A protein surface that mixes acidic, basic and aromatic side chains poses an awkward chemical problem. A binder must cover the nonpolar patches while compensating each charged group for the water it displaces. The surface in this case belonged to a DUF1905 domain-containing protein from Actinomycetes, and the binder was a nanobody.

Target sequence: MTYELRLPADFGDYAWEVEAKGWFPADVTAPDGTTYRVTFYDPVRLRHDVEADLAAGRTVPIARLIVVERVTADHMARAVARLPESFFR

Starting nanobody: QVQLVESGGGLVQAGGSLRLSCAASGRTFFIYAMGWFRQAPGKEREFVAAIKWITGSTYYADSVKGRFTISRDNAKNTVYLQMNSLKPEDTAVYYCAANEDSSYDLPNPSAYNYWGQGTQVTVSS

Predicted structure:
Amino acid sequence: MTYELRLPADFGDYAWEVEAKGWFPADVTAPDGTTYRVTFYDPVRLRHDVEADLAAGRTVPIARLIVVERVTADHMARAVARLPESFFR
Amino acid sequence: QVQLVESGGGLVQAGGSLRLSCAASGRTFFIYAMGWFRQAPGKEREFVAAIKWITGSTYYADSVKGRFTISRDNAKNTVYLQMNSLKPEDTAVYYCAANEDSSYDLPNPSAYNYWGQGTQVTVSS
């Protein structure tokens, strides 16, 4: 039994924009129907976002962070399929 | 498209408190940051506070630091502005705004793609 990535029905219309921006908040559904909120980042965008806040003296807590090479439907789905059950507890 | 609806404005005596809410609906997956701005009659719209959606990082105008707190509830797609120790100079229409792009100039109103209709806050002496 595996977790399932949930993307909006119209994701294909703006998938190129998501990949270019390098981050996407998404829902992941457990087999029992529980939905978890995760945040995907590519490494370039993650560094960019945290660097500015850290330079300003702020701590950057990011819950349920999943780093992928590219923020595309394929990369996100593969990452979710490989998550250990302990990732959500 | 994102729609923003403010609530919680009203009349309050100086020293009092109010809590504003802003509920976002529509294509909210792309919200990067949300903010509050205010405009008093005859004045320019000014930045009050902003919060980054994912990181929770907060930003405040100097005039409200220590008195106002911005917070969010991701599950409800809602941002709040808790306003304490209110002063007559806080009287204004308060606007909620949302940024879908990754602009880092969050105090700049040009960084925001969507705006609410505004809610009146009046602080009496």
């Amino acid at each position: 039994m595996t977790y399932e990535l949930r993307l909006p029905a119209d994701f294909g219309d703006y998938a190129w924009e998501v990949e270019a921006k390098g981050w996407f908040p998404a829902d992941v559904t457990a087999p029992d129907g529980t939905t978890y909120r995760v945040t995907f980042y590519d490494p370039v965008r993650l560094r960019h976002d945290v660097e500015a806040d850290l330079a300003a003296g702020r701590t950057v807590p990011i819950a349920r962070l999943i780093v992928v090479e590219r923020v595309t439907a394929d990369h996100m789905a593969r990452a979710v399929a490989r998550l250990p059950e302990s990732f959500f507890r | 498209q994102v729609q923003l609806v403010e609530s919680g404005g009203g009349l309050v005596q100086a020293g009092g408190s109010l809590r504003l809410s802003c509920a976002a609906s529509g294509r909210t997956f792309f919200i990067y940051a949300m903010g509050w701005f205010r405009q008093a009659p005859g004045k320019e719209r000014e930045f009050v506070a902003a919060i980054k959606w994912i990181t929770g990082s907060t930003y405040y105008a100097d005039s409200v630091k220590g008195r106002f707190t911005i917070s969010r509830d991701n599950a409800k797609n809602t941002v709040y502005l808790q306003m304490n120790s209110l002063k007559p100079e806080d009287t204004a229409v308060y606007y909620c705004a949302a940024n879908e792009d990754s602009s880092y100039d969050l105090p700049n109103p040009s960084a925001y793609n969507y705006w609410g209709q505004g809610t009146q806050v009046t602080v009496s002496s």

Residues are numbered sequentially along each chain, without an antibody numbering scheme, and mutations always refer to the nanobody. Every structure and effect described here was computed, and none was measured. The starting nanobody, which had no reliably modelled pose, served as the first lead.

Design 1 combined F29R in CDR1 with I54T in CDR2 and was predicted to leave the complex about as stable as before. Both mutations made a hydrophobic position more polar, but no dependable pose emerged from which to read contacts. The start remained the current lead.

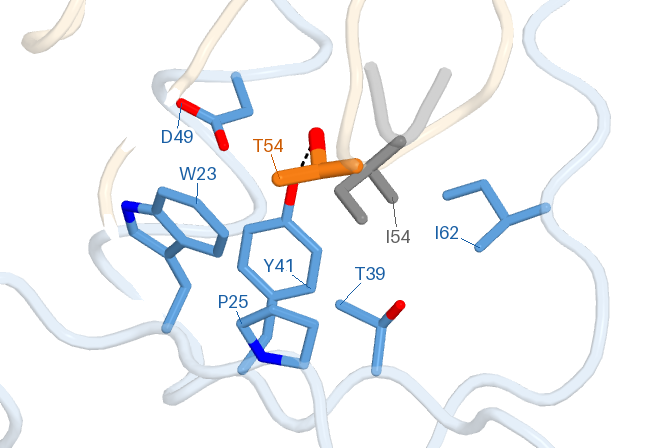
I54T near target W23, T39 and I62, with the old side chain gray, the new one orange and target residues blue. The close-ups each come from a single predicted structure, whose polar contacts are dashed; a bond that most other predictions lack is treated as absent in the text.

Design 2, carrying R27F in CDR1 and D101N in CDR3, was a poorer predicted binder. Each mutation removed a charge, although with the pose still uncertain the loss could not be traced to a contact. Neither was kept.

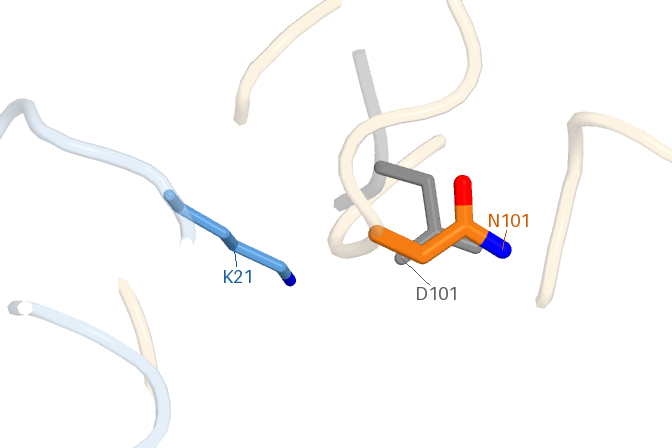
D101N beside target K21.

Design 3 made two CDR1 mutations, F29I and Y32F, which were computed to be roughly neutral. Exchanging a ring for a branched chain and removing a hydroxyl left the placement unresolved, and the lead stayed as it was.

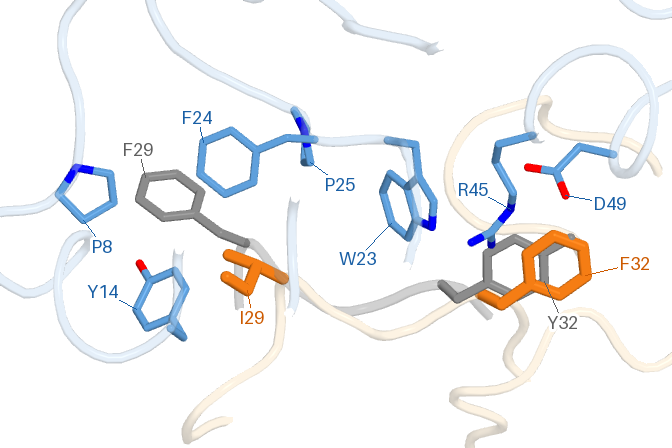
F29I and Y32F with target Y14, W23, F24 and D49.

Design 4 paired F29R with E100L in CDR3 and was predicted to stabilize the complex. A well-defined pose now appeared. The binder's R29 lay against target P8, F24 and P25, hydrogen-bonded to the P25 backbone and formed a salt bridge with D27, despite the nearby positive charge of target R37. Arginine suits such a spot because its nonpolar stem can pack while its tip makes polar bonds. The binder's L100 hydrogen-bonded through its backbone to target K21. Since F29R had not helped alongside I54T, its partner mutation probably mattered. This design became the current lead.

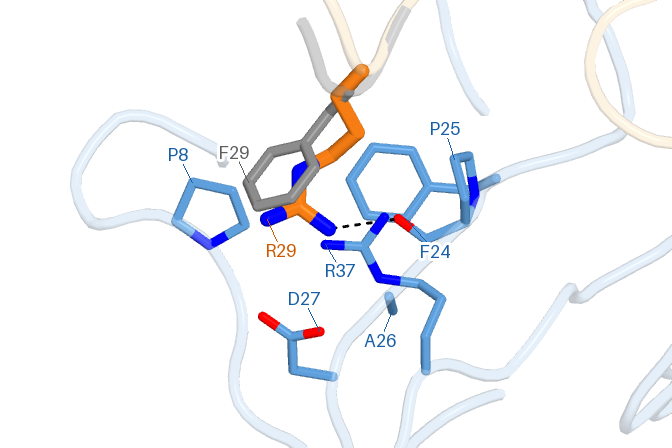
F29R among target P8, F24, P25, D27 and R37.

Design 5 introduced R29F and F30S in CDR1, an unfavorable pair by computation. The binder gave up the arginine's polar bonds and the packing of F30 on target Y14 and V18, and the pose became uncertain again. Both mutations were discarded.

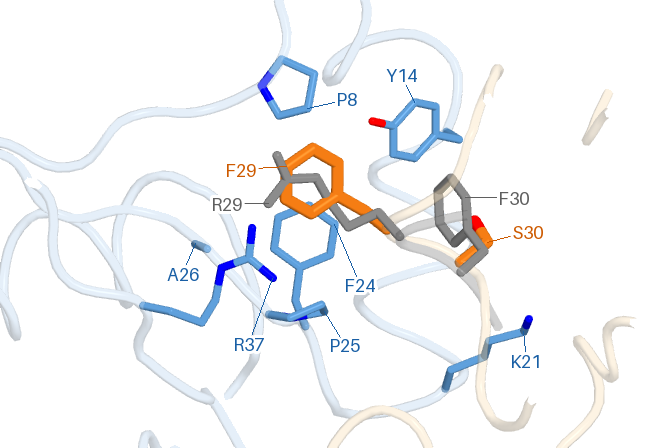
R29F and F30S with target P8, Y14, F24 and P25.

Design 6, with F30K and the CDR3 mutation S102H, was a far better predicted binder. The new K30 still packed on target Y14, as phenylalanine had, and added a salt bridge to E17 on the same helix. The binder's R27 also gained salt bridges to target D10 and D13. In contrast, H102 had no steady contact, whereas serine had hydrogen-bonded to target W23 and R45. The gain plausibly came from matching a basic CDR1 to an acidic patch, though the mutations were not tested separately. Both entered the lead.

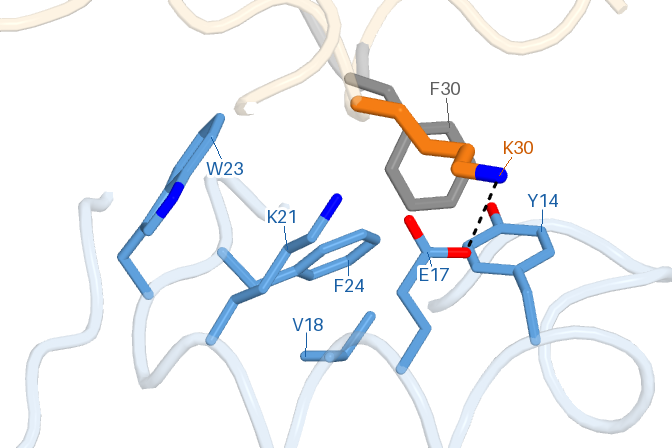
F30K near target Y14, E17 and V18.

Design 7 added Y59F in CDR2 and Y104E in CDR3, which were computed to be favorable. The binder's F59 kept its packing on target R58 but lost the hydrogen bond to D53. Its E104 exchanged packing on target H48 for A52 and sat close to the like charges of D49 and D53. These contacts explained the gain poorly, although binder H102 did settle against target K21 and W23. This became the current lead.

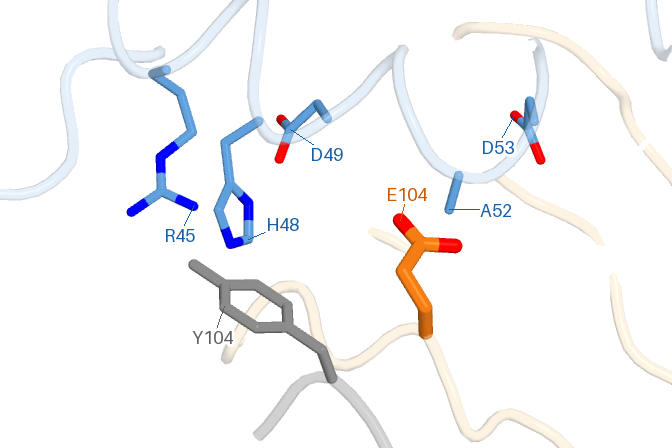
Y104E near target H48, D49, A52 and D53.

Design 8 combined R29F, K30S, F59Y and the CDR3 mutation A111V, and was predicted to destabilize the complex greatly. The binder's F29 packed on target Y14, F24 and P25 but could not pair with D27, and S30 lost the bridge to E17. Its Y59 hydrogen-bonded to target D53 and R58, while position 111 made no steady contact. The lost CDR1 charges were the likeliest cause, and the lead was unchanged.

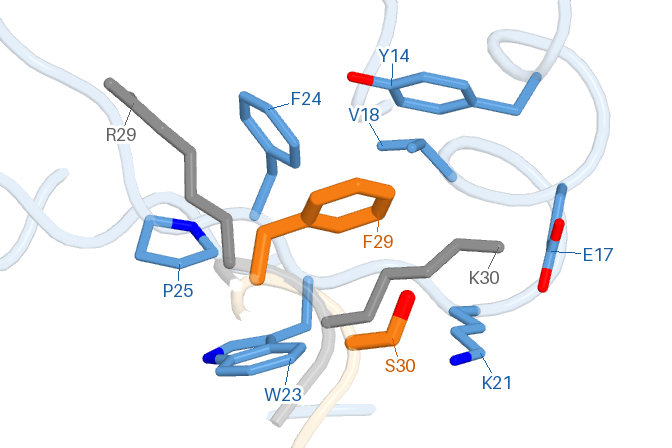
R29F and K30S with target Y14, E17, F24 and P25.

Design 9, carrying I31F in CDR1 and D101E, was a much poorer predicted binder. In the lead, I31 only grazed target W23 and D101 only grazed target K21, yet enlarging both left no reliable pose. Such slight contacts did not explain the loss, and the pair was dropped.

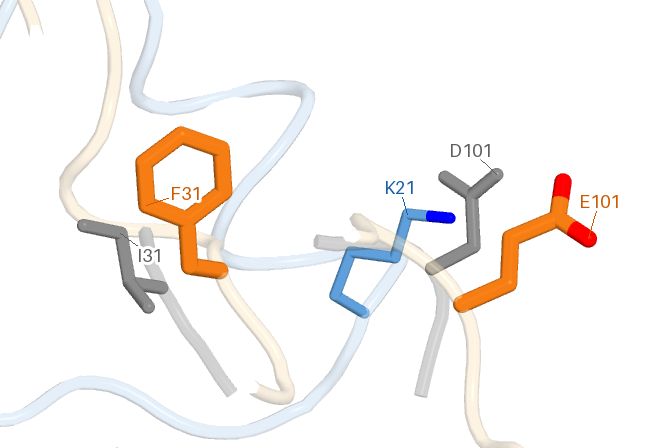
D101E and I31F with target K21.

Design 10 tried I31M with H102E, and the computed effect was strongly unfavorable. Methionine brushed target W23 much as isoleucine had. The binder's H102 had packed on target K21, W23 and D49 and hydrogen-bonded to D49, whereas glutamate formed salt bridges with K21 and R45. The pose shifted, and CDR1 lost contacts with target P8 and D13. The new ion pairs apparently could not repay what was disturbed, so the lead stood.

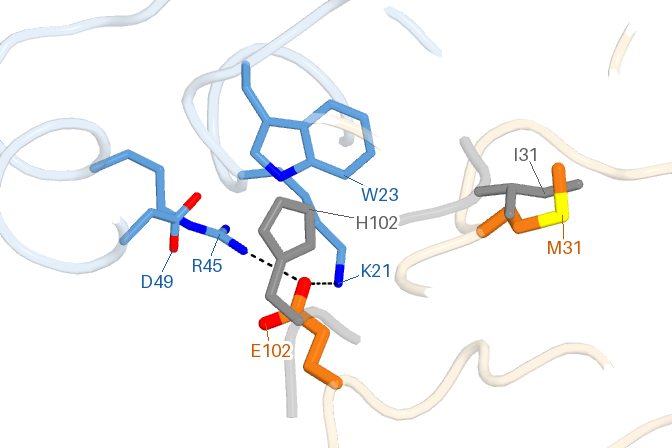
H102E and I31M with target K21, W23, R45 and D49.

Design 11 made K30R and, in CDR2, K52R, which were predicted to destabilize the complex markedly. The binder's R30 kept the contacts with target Y14 and E17, but R52 paired with target D49 in place of D53. Packing of binder F59 on target R58 and of H102 on D49 also disappeared. Preserving charge had not preserved geometry, perhaps because arginine's tip is longer and broader than lysine's. Both lysines stayed.

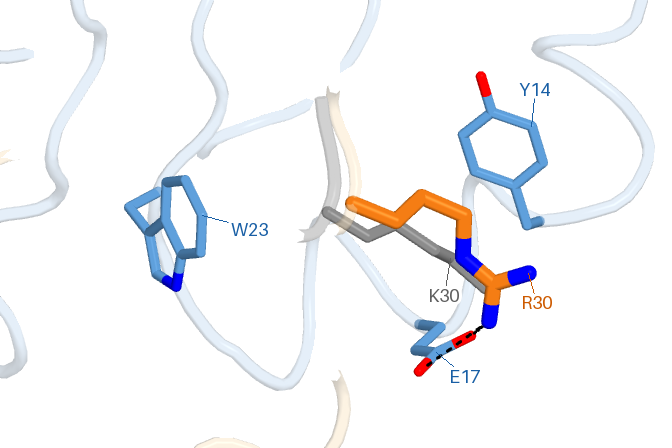
K30R beside target Y14, E17 and W23.

Design 12, with I54M and D101S, was a far poorer predicted binder. The binder's I54 had rested on target W23, T39 and I62. Methionine left I62 and spread over the strand residues W23, F24, P25, T39 and Y41. Meanwhile S101 had no steady contact, and binder H102 lost its packing on target K21 and D49. Wider coverage at one position may have unsettled another, and neither mutation was retained.

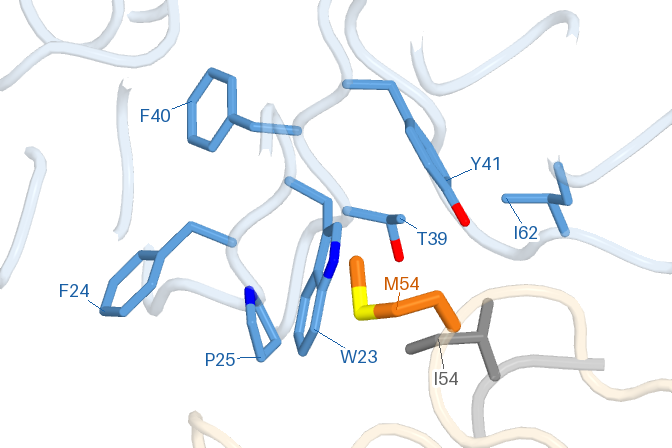
I54M among target W23, F24, P25, T39, Y41 and I62.

Design 13 joined K30S to L100E and was computed to be highly unfavorable. The binder's E100 kept the backbone hydrogen bond to target K21, so that bond did not require leucine. Serine, however, lost target Y14 and E17, and the bridges from binder R27 to D10 and D13 vanished. A weakened CDR1 contact patch seemed likely, although the added negative charge may have contributed. The lead did not change.

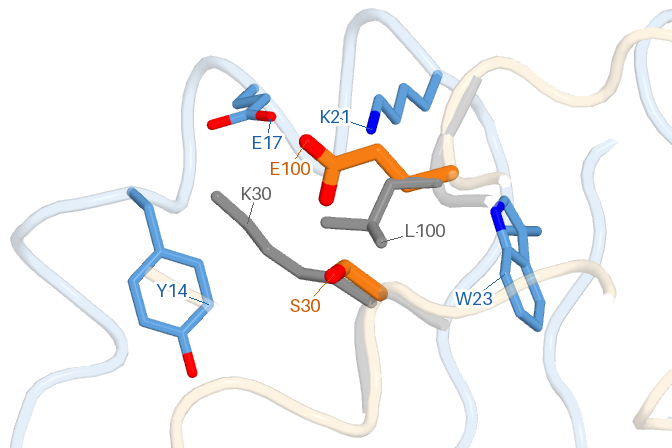
K30S and L100E with target Y14, E17, K21 and W23.

Design 14 combined R27M with I54T and was predicted to destabilize the complex severely. No dependable pose remained. Methionine could not replace the salt bridges from binder R27 to target D10 and D13, and threonine offered less nonpolar surface than isoleucine. This comparison could not divide the loss between them, and the design was set aside.

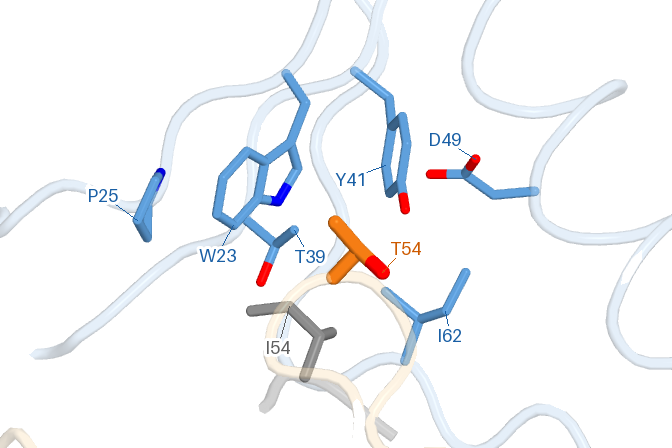
I54T near target W23, T39, Y41 and I62.

Design 15 carried Y32A, I54T, the CDR2 mutation S57W and A111V, and was a better predicted binder. Serine 57 had scarcely reached target D53, but tryptophan packed on the loop residues R58 and P61 and hydrogen-bonded to the T59 backbone. A broad ring with an NH donor suits such a loop. The binder's T54 hydrogen-bonded to target W23 and still touched I62, suggesting that R27M had been the main liability in design 14. Its A32 gave up packing on target D49, and V111 again made no steady contact. Binder E104 gained a salt bridge to target R58 and no longer lay close to D49. All four mutations passed into the current lead, with none isolated as the cause.

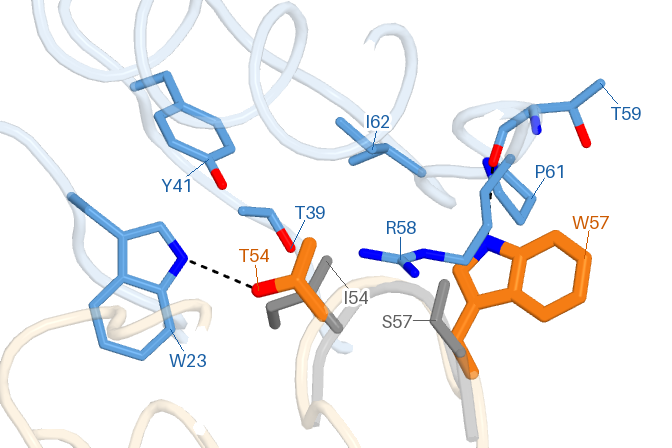
I54T and S57W with target W23, R58, T59, P61 and I62.

Design 16 made R29F and H102D, which were computed to be very unfavorable. The binder's F29 moved toward target Y14, E17 and V18, abandoning P25 and D27. Its D102 lost the histidine's packing and placed a negative charge beside target D49. Either change could have been costly, and neither was kept.

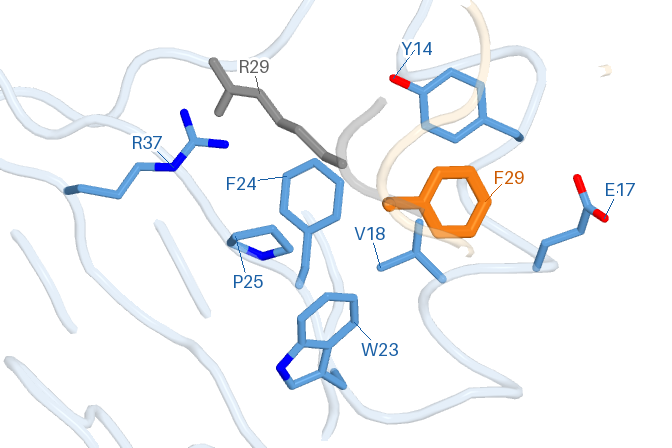
R29F with target Y14, E17, V18, F24 and P25.

Design 15 was therefore the best overall, a far better predicted binder than the start, with a confidently modelled interface.

Its sequence: QVQLVESGGGLVQAGGSLRLSCAASGRTRKIAAMGWFRQAPGKEREFVAAIKWTTGWTFYADSVKGRFTISRDNAKNTVYLQMNSLKPEDTAVYYCAANLDHSEDLPNPSVYNYWGQGTQVTVSS

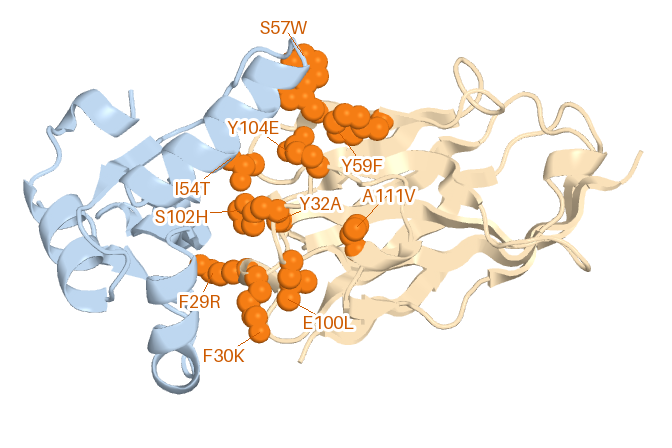
The final complex, with the target pale blue, the binder pale orange and side chains that differ from the start as orange spheres.

The predictions favored long, basic side chains in CDR1: R27 toward target D10 and Y14, R29 across P8, F24 and P25 to D27, and K30 toward E17. In CDR2 they favored K52 opposite target D53, a small polar T54 at W23, and aromatic rings at 57 and 59 against the R58 loop. In CDR3 they favored L100 with its backbone at target K21, H102 among K21, W23 and D49, and E104 within reach of R58. They argued against removing the CDR1 charges or placing an acid at 102, and gave no support to larger residues at 31, arginine at 30 and 52, methionine at 54 or replacing D101. Because mutations always came in groups, these preferences remain inferences about single positions.